User: The target is the BRCT domain of DNA ligase from Baumannia cicadellinicola: EKNNYFSGKNIVFTGTLAFLSREEAIDMLIALGARIRSSVSSKIDLLIAGKNTGFKLTKAKQLQIKIIEEAEFYQILGIR

The starting antibody Fv is: VH: QVQLVQSGAEVKKPGASVKVSCKASGYTFTSFFINWVRQAPGQGLEWMGWIFPRSGPTDYAQKVQGRVTMTADTSTSTAYMDLRSLRSDDTAVYYCARNNPYISPYTMAVWGQGTTVTVSS VL: DIVMTQTPLSLSVTPGQPASISCKSSQSLLNLGGSTRLYWYLQKPGQPPQLLIYEVSNRASGVPDRFSGSGSGTDFTLKISRVEAEDVGIYYCMQALQSPPTFGQGTKVEIK

Predicted structure:
């Protein structure tokens, strides 16, 4: 059974990533058992924020969705 | 069953390059990290890097940065580690290892049998 | 890099007796996601390493229950309740909190 931090979570990205491309990060998260979504809703468990964020971050705060930055994302994975 | 089978032993001279292969079977190759770890004679384990085959990103240990390239061929389910400008202290057994993705990229749950690389003049 | 220090470096055990190996890290291994990123591997003679314990105390598939891991923060222990002949080899702890993952020096376990 999947037992990592990302497994089973509905995840949205916002902003731009500095180290990985969005596609690379999505591929890794899907391999870890996450579900990637394109928009913020009450069903989102986690938002990963890069630089130059927009309305998705604001909406995630309004819905009290857990938010982590790109550096935290790498630290939780244990890469970089 | 999940299996990683590595290429055979190599003897090289200083300054040469070596390319070790690691052929995967029994699982979806593109969905797992491949780590490379080496072990010099009588010494402990040293991580060299990883590759994520689906999209190709890599990370390398600082000690080998600039001399190593890790690649993957998804059509043959084979990972490669190319180490250039060999020195005598690169003599080691080189292992590939697949992670358990449900735990972490570094959870090295399945290991290849190892490839001995000897660098001597 | 995080330094991993194992003690003892060598251990000679009478069959059926317990063994204990210590691993200390140069900083806490507690991950932001709530797991502690400490792993144990066994390398039997002539074989590649094999995963024994992941995230401090979880046995990998097929690992007998005589193996147990414990610890927190920077101090970790692997225990073998009754050493058997098949347990001979070199035990390594490894941290996976951050890149590069780093190993302890290894503890060689022998039967006397």

Where do they meet?

Expert: VH covers the target's helix around Met28 and reaches its N-terminal loop, while both chains meet the stretch around Ile76 and Gly78. Numbering is sequential along each chain, and residues without a VH or VL label are the target's. All structures and binding changes here are computed predictions, not measurements.

User: What does asparagine in place of VH Pro57 do?

Expert: Predicted affinity falls sharply. Proline rests against Glu24 and Met28, and the mutant has no reliable pose, so a small polar side chain may suit this spot poorly. The starting design remains the reference.

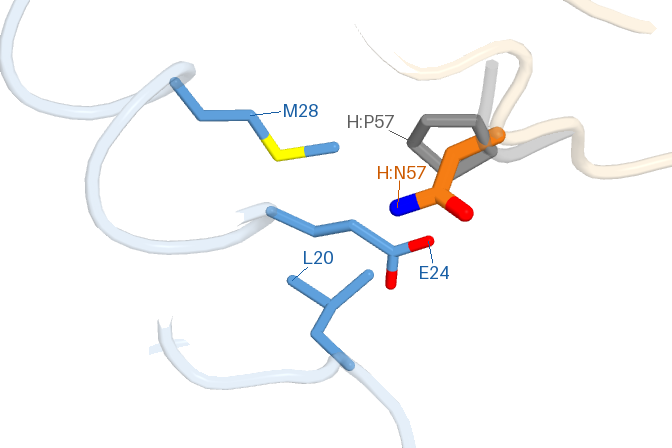
Asparagine (orange) in place of VH Pro57 (gray), overlaid on the reference pose, with target Leu20, Glu24 and Met28 (blue). These views use one predicted model apiece and draw its polar contacts as dashes; only those that persist from model to model count as bonds in the text.

User: And serine in place of VH Tyr102, with glutamate in place of VL Ser35?

Expert: Predicted binding is greatly improved, making this the reference. VH Ser102 gives up tyrosine's contacts with Lys2 and Asn3 but adds a hydrogen bond to Asn4. VL Glu35 lies against Tyr5 and hydrogen-bonds to its backbone, where serine had no steady contact. Either swap could be securing the target's N-terminal loop.

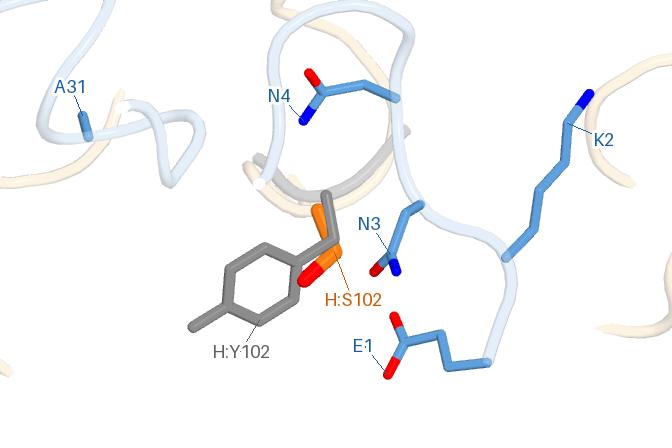
Serine in place of VH Tyr102, with target Lys2, Asn3 and Asn4.

User: What about asparagine in place of VH Arg54 and arginine in place of VH Pro57?

Expert: This mutant comes out behind in the prediction. VH Asn54 still touches Asp27, while VH Arg57 gains a salt bridge to Glu24 and reaches Phe19 and Leu20. Losing the positive charge beside Asp27, or accommodating a long arginine, may outweigh those gains.

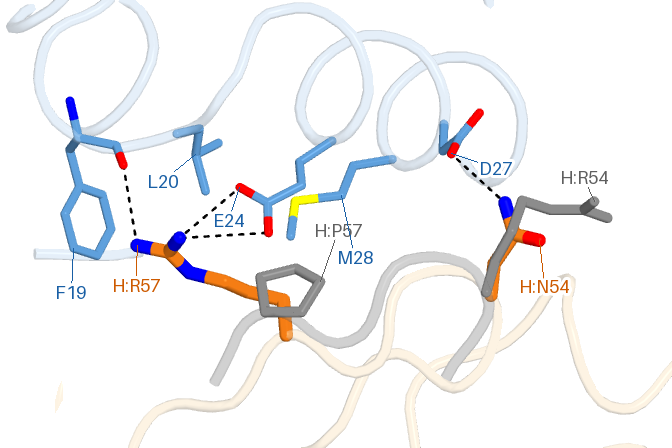
Asparagine and arginine in place of VH Arg54 and Pro57, with target Phe19, Glu24 and Asp27.

User: Isoleucine in place of VH Arg54, with glycine in place of VH Asn100?

Expert: Predicted binding is reduced. Isoleucine still meets Asp27 but cannot complement its charge. Neither residue at VH 100 steadily touches the target, though glycine might loosen the loop, and VH Tyr106 loses Ile79. Either swap could be responsible.

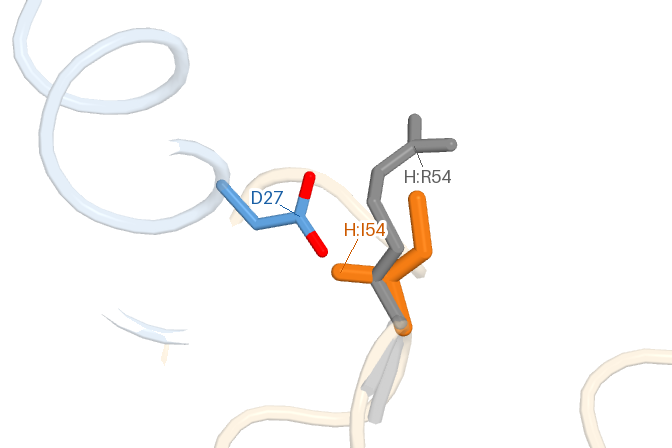
Isoleucine in place of VH Arg54, with target Asp27.

User: How about isoleucine in place of VH Trp50 and tryptophan in place of VH Ser55?

Expert: Predicted affinity falls steeply, and no dependable pose emerges. One swap removes a broad ring that lies against Ile79, and the other puts bulk where serine meets Glu24. A hollow, crowding or both are plausible causes.

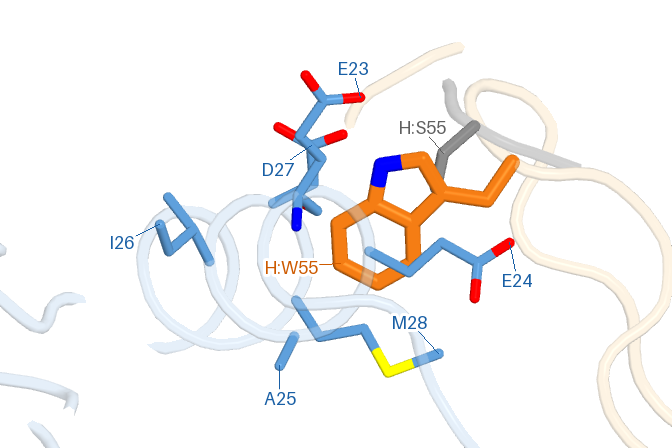
Tryptophan in place of VH Ser55, overlaid on the reference pose, with target Glu24, Asp27 and Met28.

User: What if only alanine goes in place of VH Ser55?

Expert: It comes out far behind in the prediction. Alanine touches Glu24 as serine does. Elsewhere, VH Tyr106 loses Ile79, but VH Arg54 gains a salt bridge to Asp27. The hydroxyl seems to matter, though the contacts don't show why.

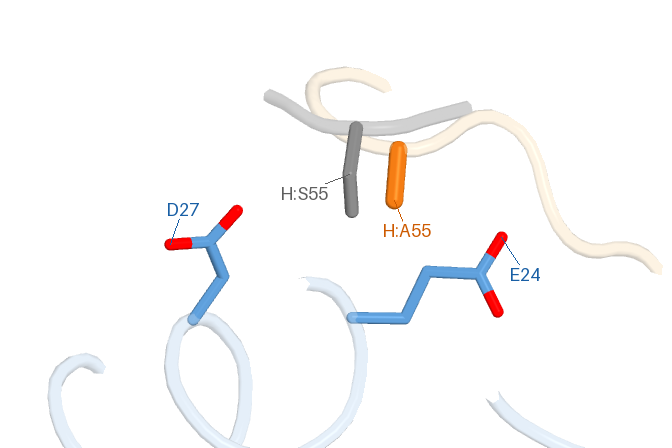
Alanine in place of VH Ser55, with target Glu24 and Asp27.

User: Isoleucine in place of VH Pro105?

Expert: Predicted affinity rises, and this becomes the reference. Proline only grazes Leu77 and Ile79; isoleucine also brushes Met28 and Leu32, and VH Pro101 settles against Leu32. Broader coverage of this hydrophobic patch may outweigh the contacts that VH Ser55, Pro57 and Tyr106 lose.

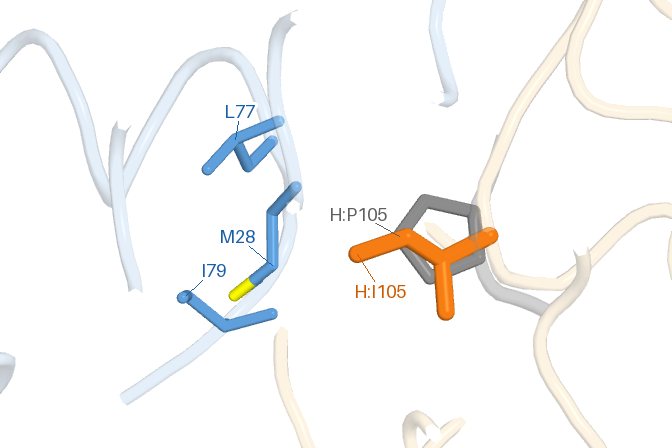
Isoleucine in place of VH Pro105, with target Met28, Leu77 and Ile79.

User: What happens with leucine in place of VH Tyr106 and serine in place of VL Leu32?

Expert: Predicted binding is reduced. VH Leu106 cannot make tyrosine's hydrogen bond to the Gly78 backbone. VL Ser32 adds hydrogen bonds to Glu72 and Gln75 but gives up packing on Gln75 and Ile76. Other bonds to Asn4, Ile76 and Gly78 also disappear, suggesting a generally looser fit.

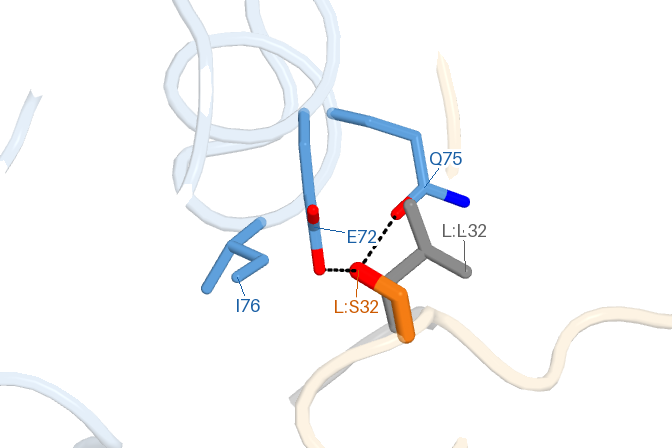
Serine in place of VL Leu32, with target Glu72, Gln75 and Ile76.

User: And arginine in place of both VH Phe52 and VH Ile105?

Expert: Predicted affinity falls a long way, and the mutant cannot be placed with confidence. Phenylalanine covers Asp27, Met28 and Ala31, and isoleucine borders the hydrophobic patch. This largely nonpolar surface probably accommodates charged side chains poorly.

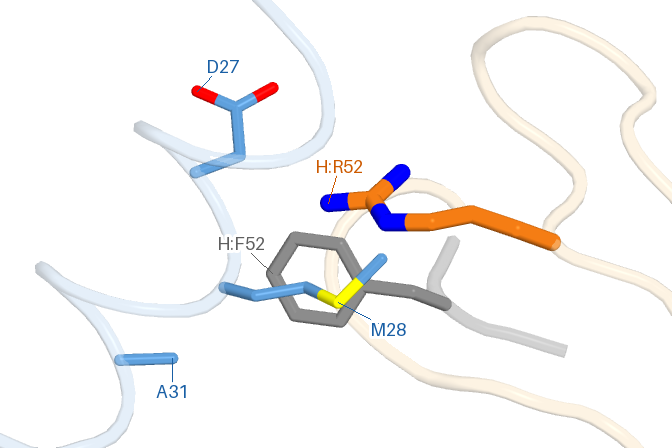
Arginine in place of VH Phe52, with target Asp27, Met28 and Ala31.

User: Aspartate in place of VH Asn100?

Expert: Predicted binding is essentially unchanged, so the reference keeps asparagine. Neither side chain holds a lasting contact with the target, which may explain the tolerance, although VH Ser102 loses a hydrogen bond to Asn4.

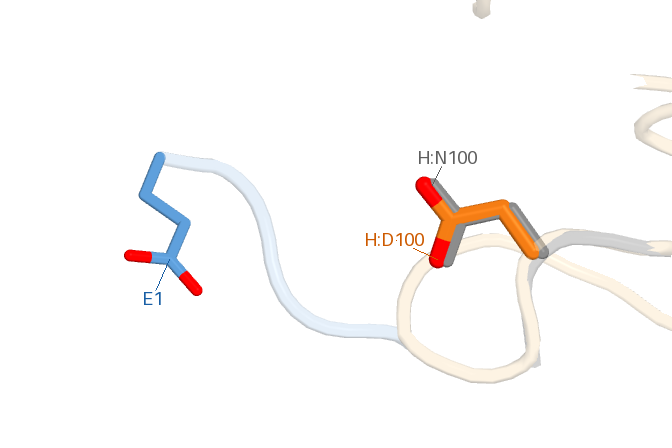
Aspartate in place of VH Asn100, with target Glu1.

User: What about aspartate in place of VL Arg37?

Expert: Predicted binding is greatly reduced. Arginine hydrogen-bonds to the backbone of Ile76, while aspartate makes no stable contact. Exposed carbonyls at the end of a helix favor a positive hydrogen-bond donor, so a short acid is probably a poor match.

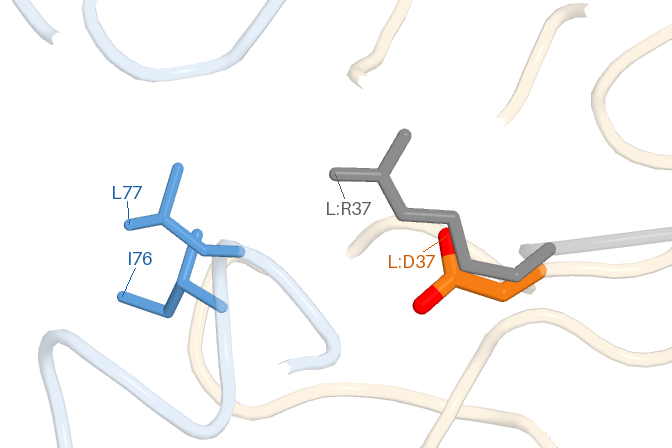
Aspartate in place of VL Arg37, with target Ile76 and Leu77.

User: Tyrosine in place of VH Pro57, with phenylalanine in place of VH Tyr106?

Expert: The pair comes out behind in the prediction. VH Tyr57 adds Leu20 and Met28 to proline's contact with Glu24. VH Phe106 lies against Gly78 and Ile79 but lacks the hydroxyl for bonding to the Gly78 backbone. That loss, or the bulk at VH 57, may be the cost.

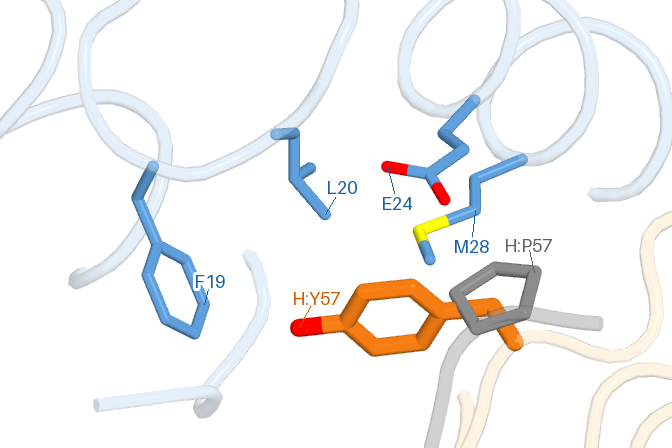
Tyrosine in place of VH Pro57, with target Leu20, Glu24 and Met28.

User: How do lysine in place of VH Arg54 and valine in place of VH Pro57 fare?

Expert: They come out ahead in the prediction, and both join the reference. Lysine forms a salt bridge with Asp27, which arginine only touched, and valine reaches Leu20 while keeping Glu24. Charge pairing and compact hydrophobic packing could each contribute.

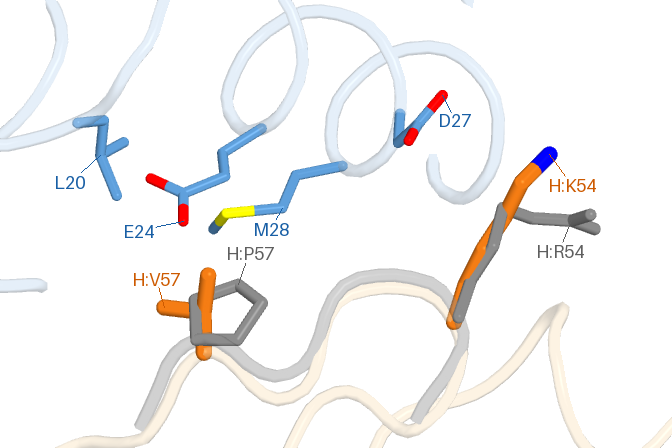
Lysine and valine in place of VH Arg54 and Pro57, with target Leu20, Glu24 and Asp27.

User: Isoleucine in place of VH Val57, with methionine in place of VL Glu35?

Expert: Predicted affinity falls sharply. Isoleucine keeps Leu20 but loses Glu24. Methionine rests on Asn4 and Tyr5 without glutamate's hydrogen bond to the backbone. Packing may not replace that bond, though the two swaps' effects cannot be separated.

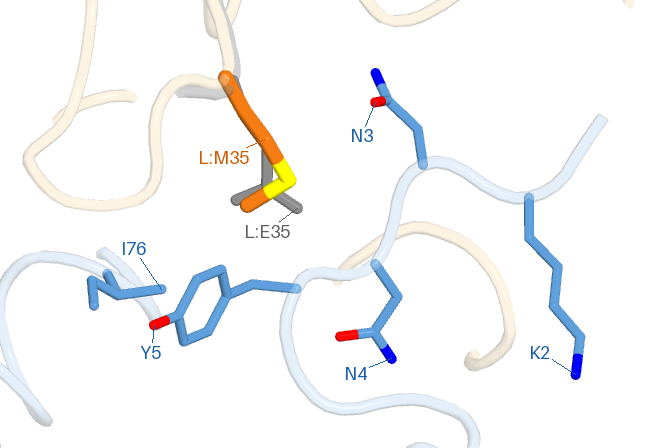
Methionine in place of VL Glu35, with target Asn4 and Tyr5.

User: And phenylalanine in place of VH Pro101, with tyrosine in place of VL Asn31?

Expert: This mutant lands far behind in the prediction. Phenylalanine meets Lys2, abandoning proline's backbone bond to Asn4 and its contact with target Leu32. Tyrosine leans on Gln75 and Ile76 without asparagine's hydrogen bond, and VL Leu32 loses Glu72 and Gln75. Despite new VH contacts with Glu24 and Met28, the larger rings may displace their loops.

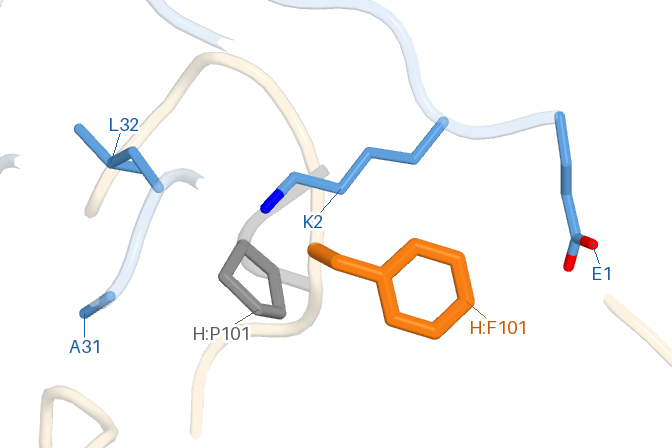
Phenylalanine in place of VH Pro101, with target Lys2 and Leu32.

User: What about tyrosine in place of VH Val57 and lysine in place of VL Glu35?

Expert: Predicted binding is greatly reduced, with no trustworthy pose. Tyrosine may crowd valine's spot by Leu20 and Glu24, and lysine cannot accept a hydrogen bond from the Tyr5 backbone as glutamate can.

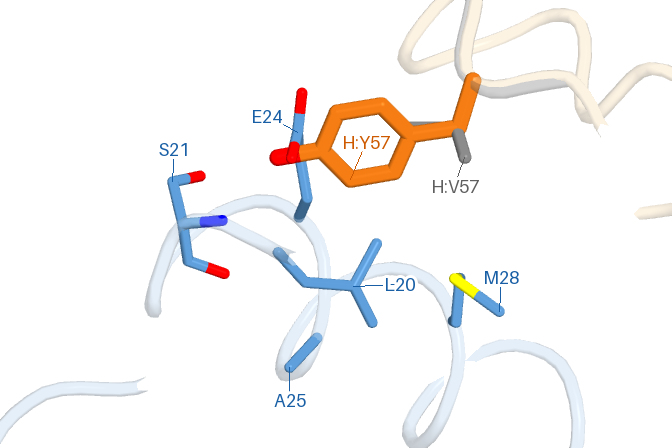
Tyrosine in place of VH Val57, overlaid on the reference pose, with target Leu20, Glu24 and Met28.

User: Which design is best overall?

Expert: The one carrying VH Lys54, Val57, Ser102 and Ile105 with VL Glu35. It has a confidently modelled interface and comes out far ahead of the start in the prediction: VH: QVQLVQSGAEVKKPGASVKVSCKASGYTFTSFFINWVRQAPGQGLEWMGWIFPKSGVTDYAQKVQGRVTMTADTSTSTAYMDLRSLRSDDTAVYYCARNNPSISIYTMAVWGQGTTVTVSS VL: DIVMTQTPLSLSVTPGQPASISCKSSQSLLNLGGETRLYWYLQKPGQPPQLLIYEVSNRASGVPDRFSGSGSGTDFTLKISRVEAEDVGIYYCMQALQSPPTFGQGTKVEIK

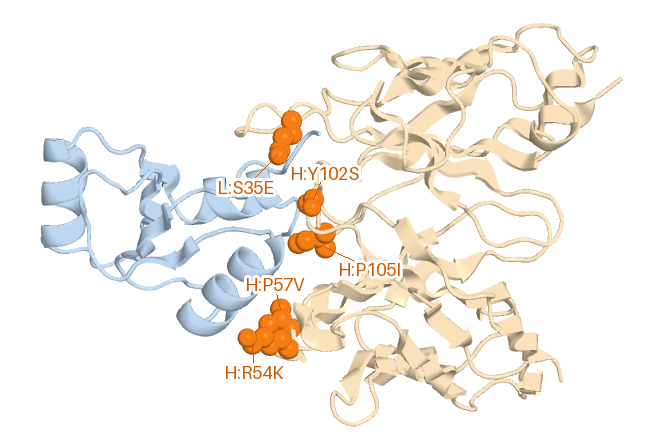
The whole final complex, with the target pale blue, the binder pale orange and side chains changed from the start as orange spheres.

User: So what does this target want from a binder?

Expert: The predictions favor nonpolar cover around Met28 and Ile79, from the aromatic VH Phe33, Trp50 and Phe52, with VH Ile105 at the edge. Nearby, they favor a positive charge at VH 54 facing Asp27, serine at VH 55 and a compact hydrophobic residue at VH 57.

Much of the rest is hydrogen bonding that involves backbone: VH Pro101 and Ser102 to Asn4, VL Glu35 to Tyr5, VL Asn31 and Arg37 to Ile76, and VH Tyr106 and VL Ser99 to Gly78. VL Leu32 adds packing on the helix, and VL Glu55 pairs with Lys2.

The predictions argue against an acid at VL 37 and against asparagine at VH 57. Less certainly, since these swaps come paired, they disfavor charges over the hydrophobic patch, bulky rings at VH 55, 57 or 101, and trading hydrogen bonds to the target's backbone for extra packing.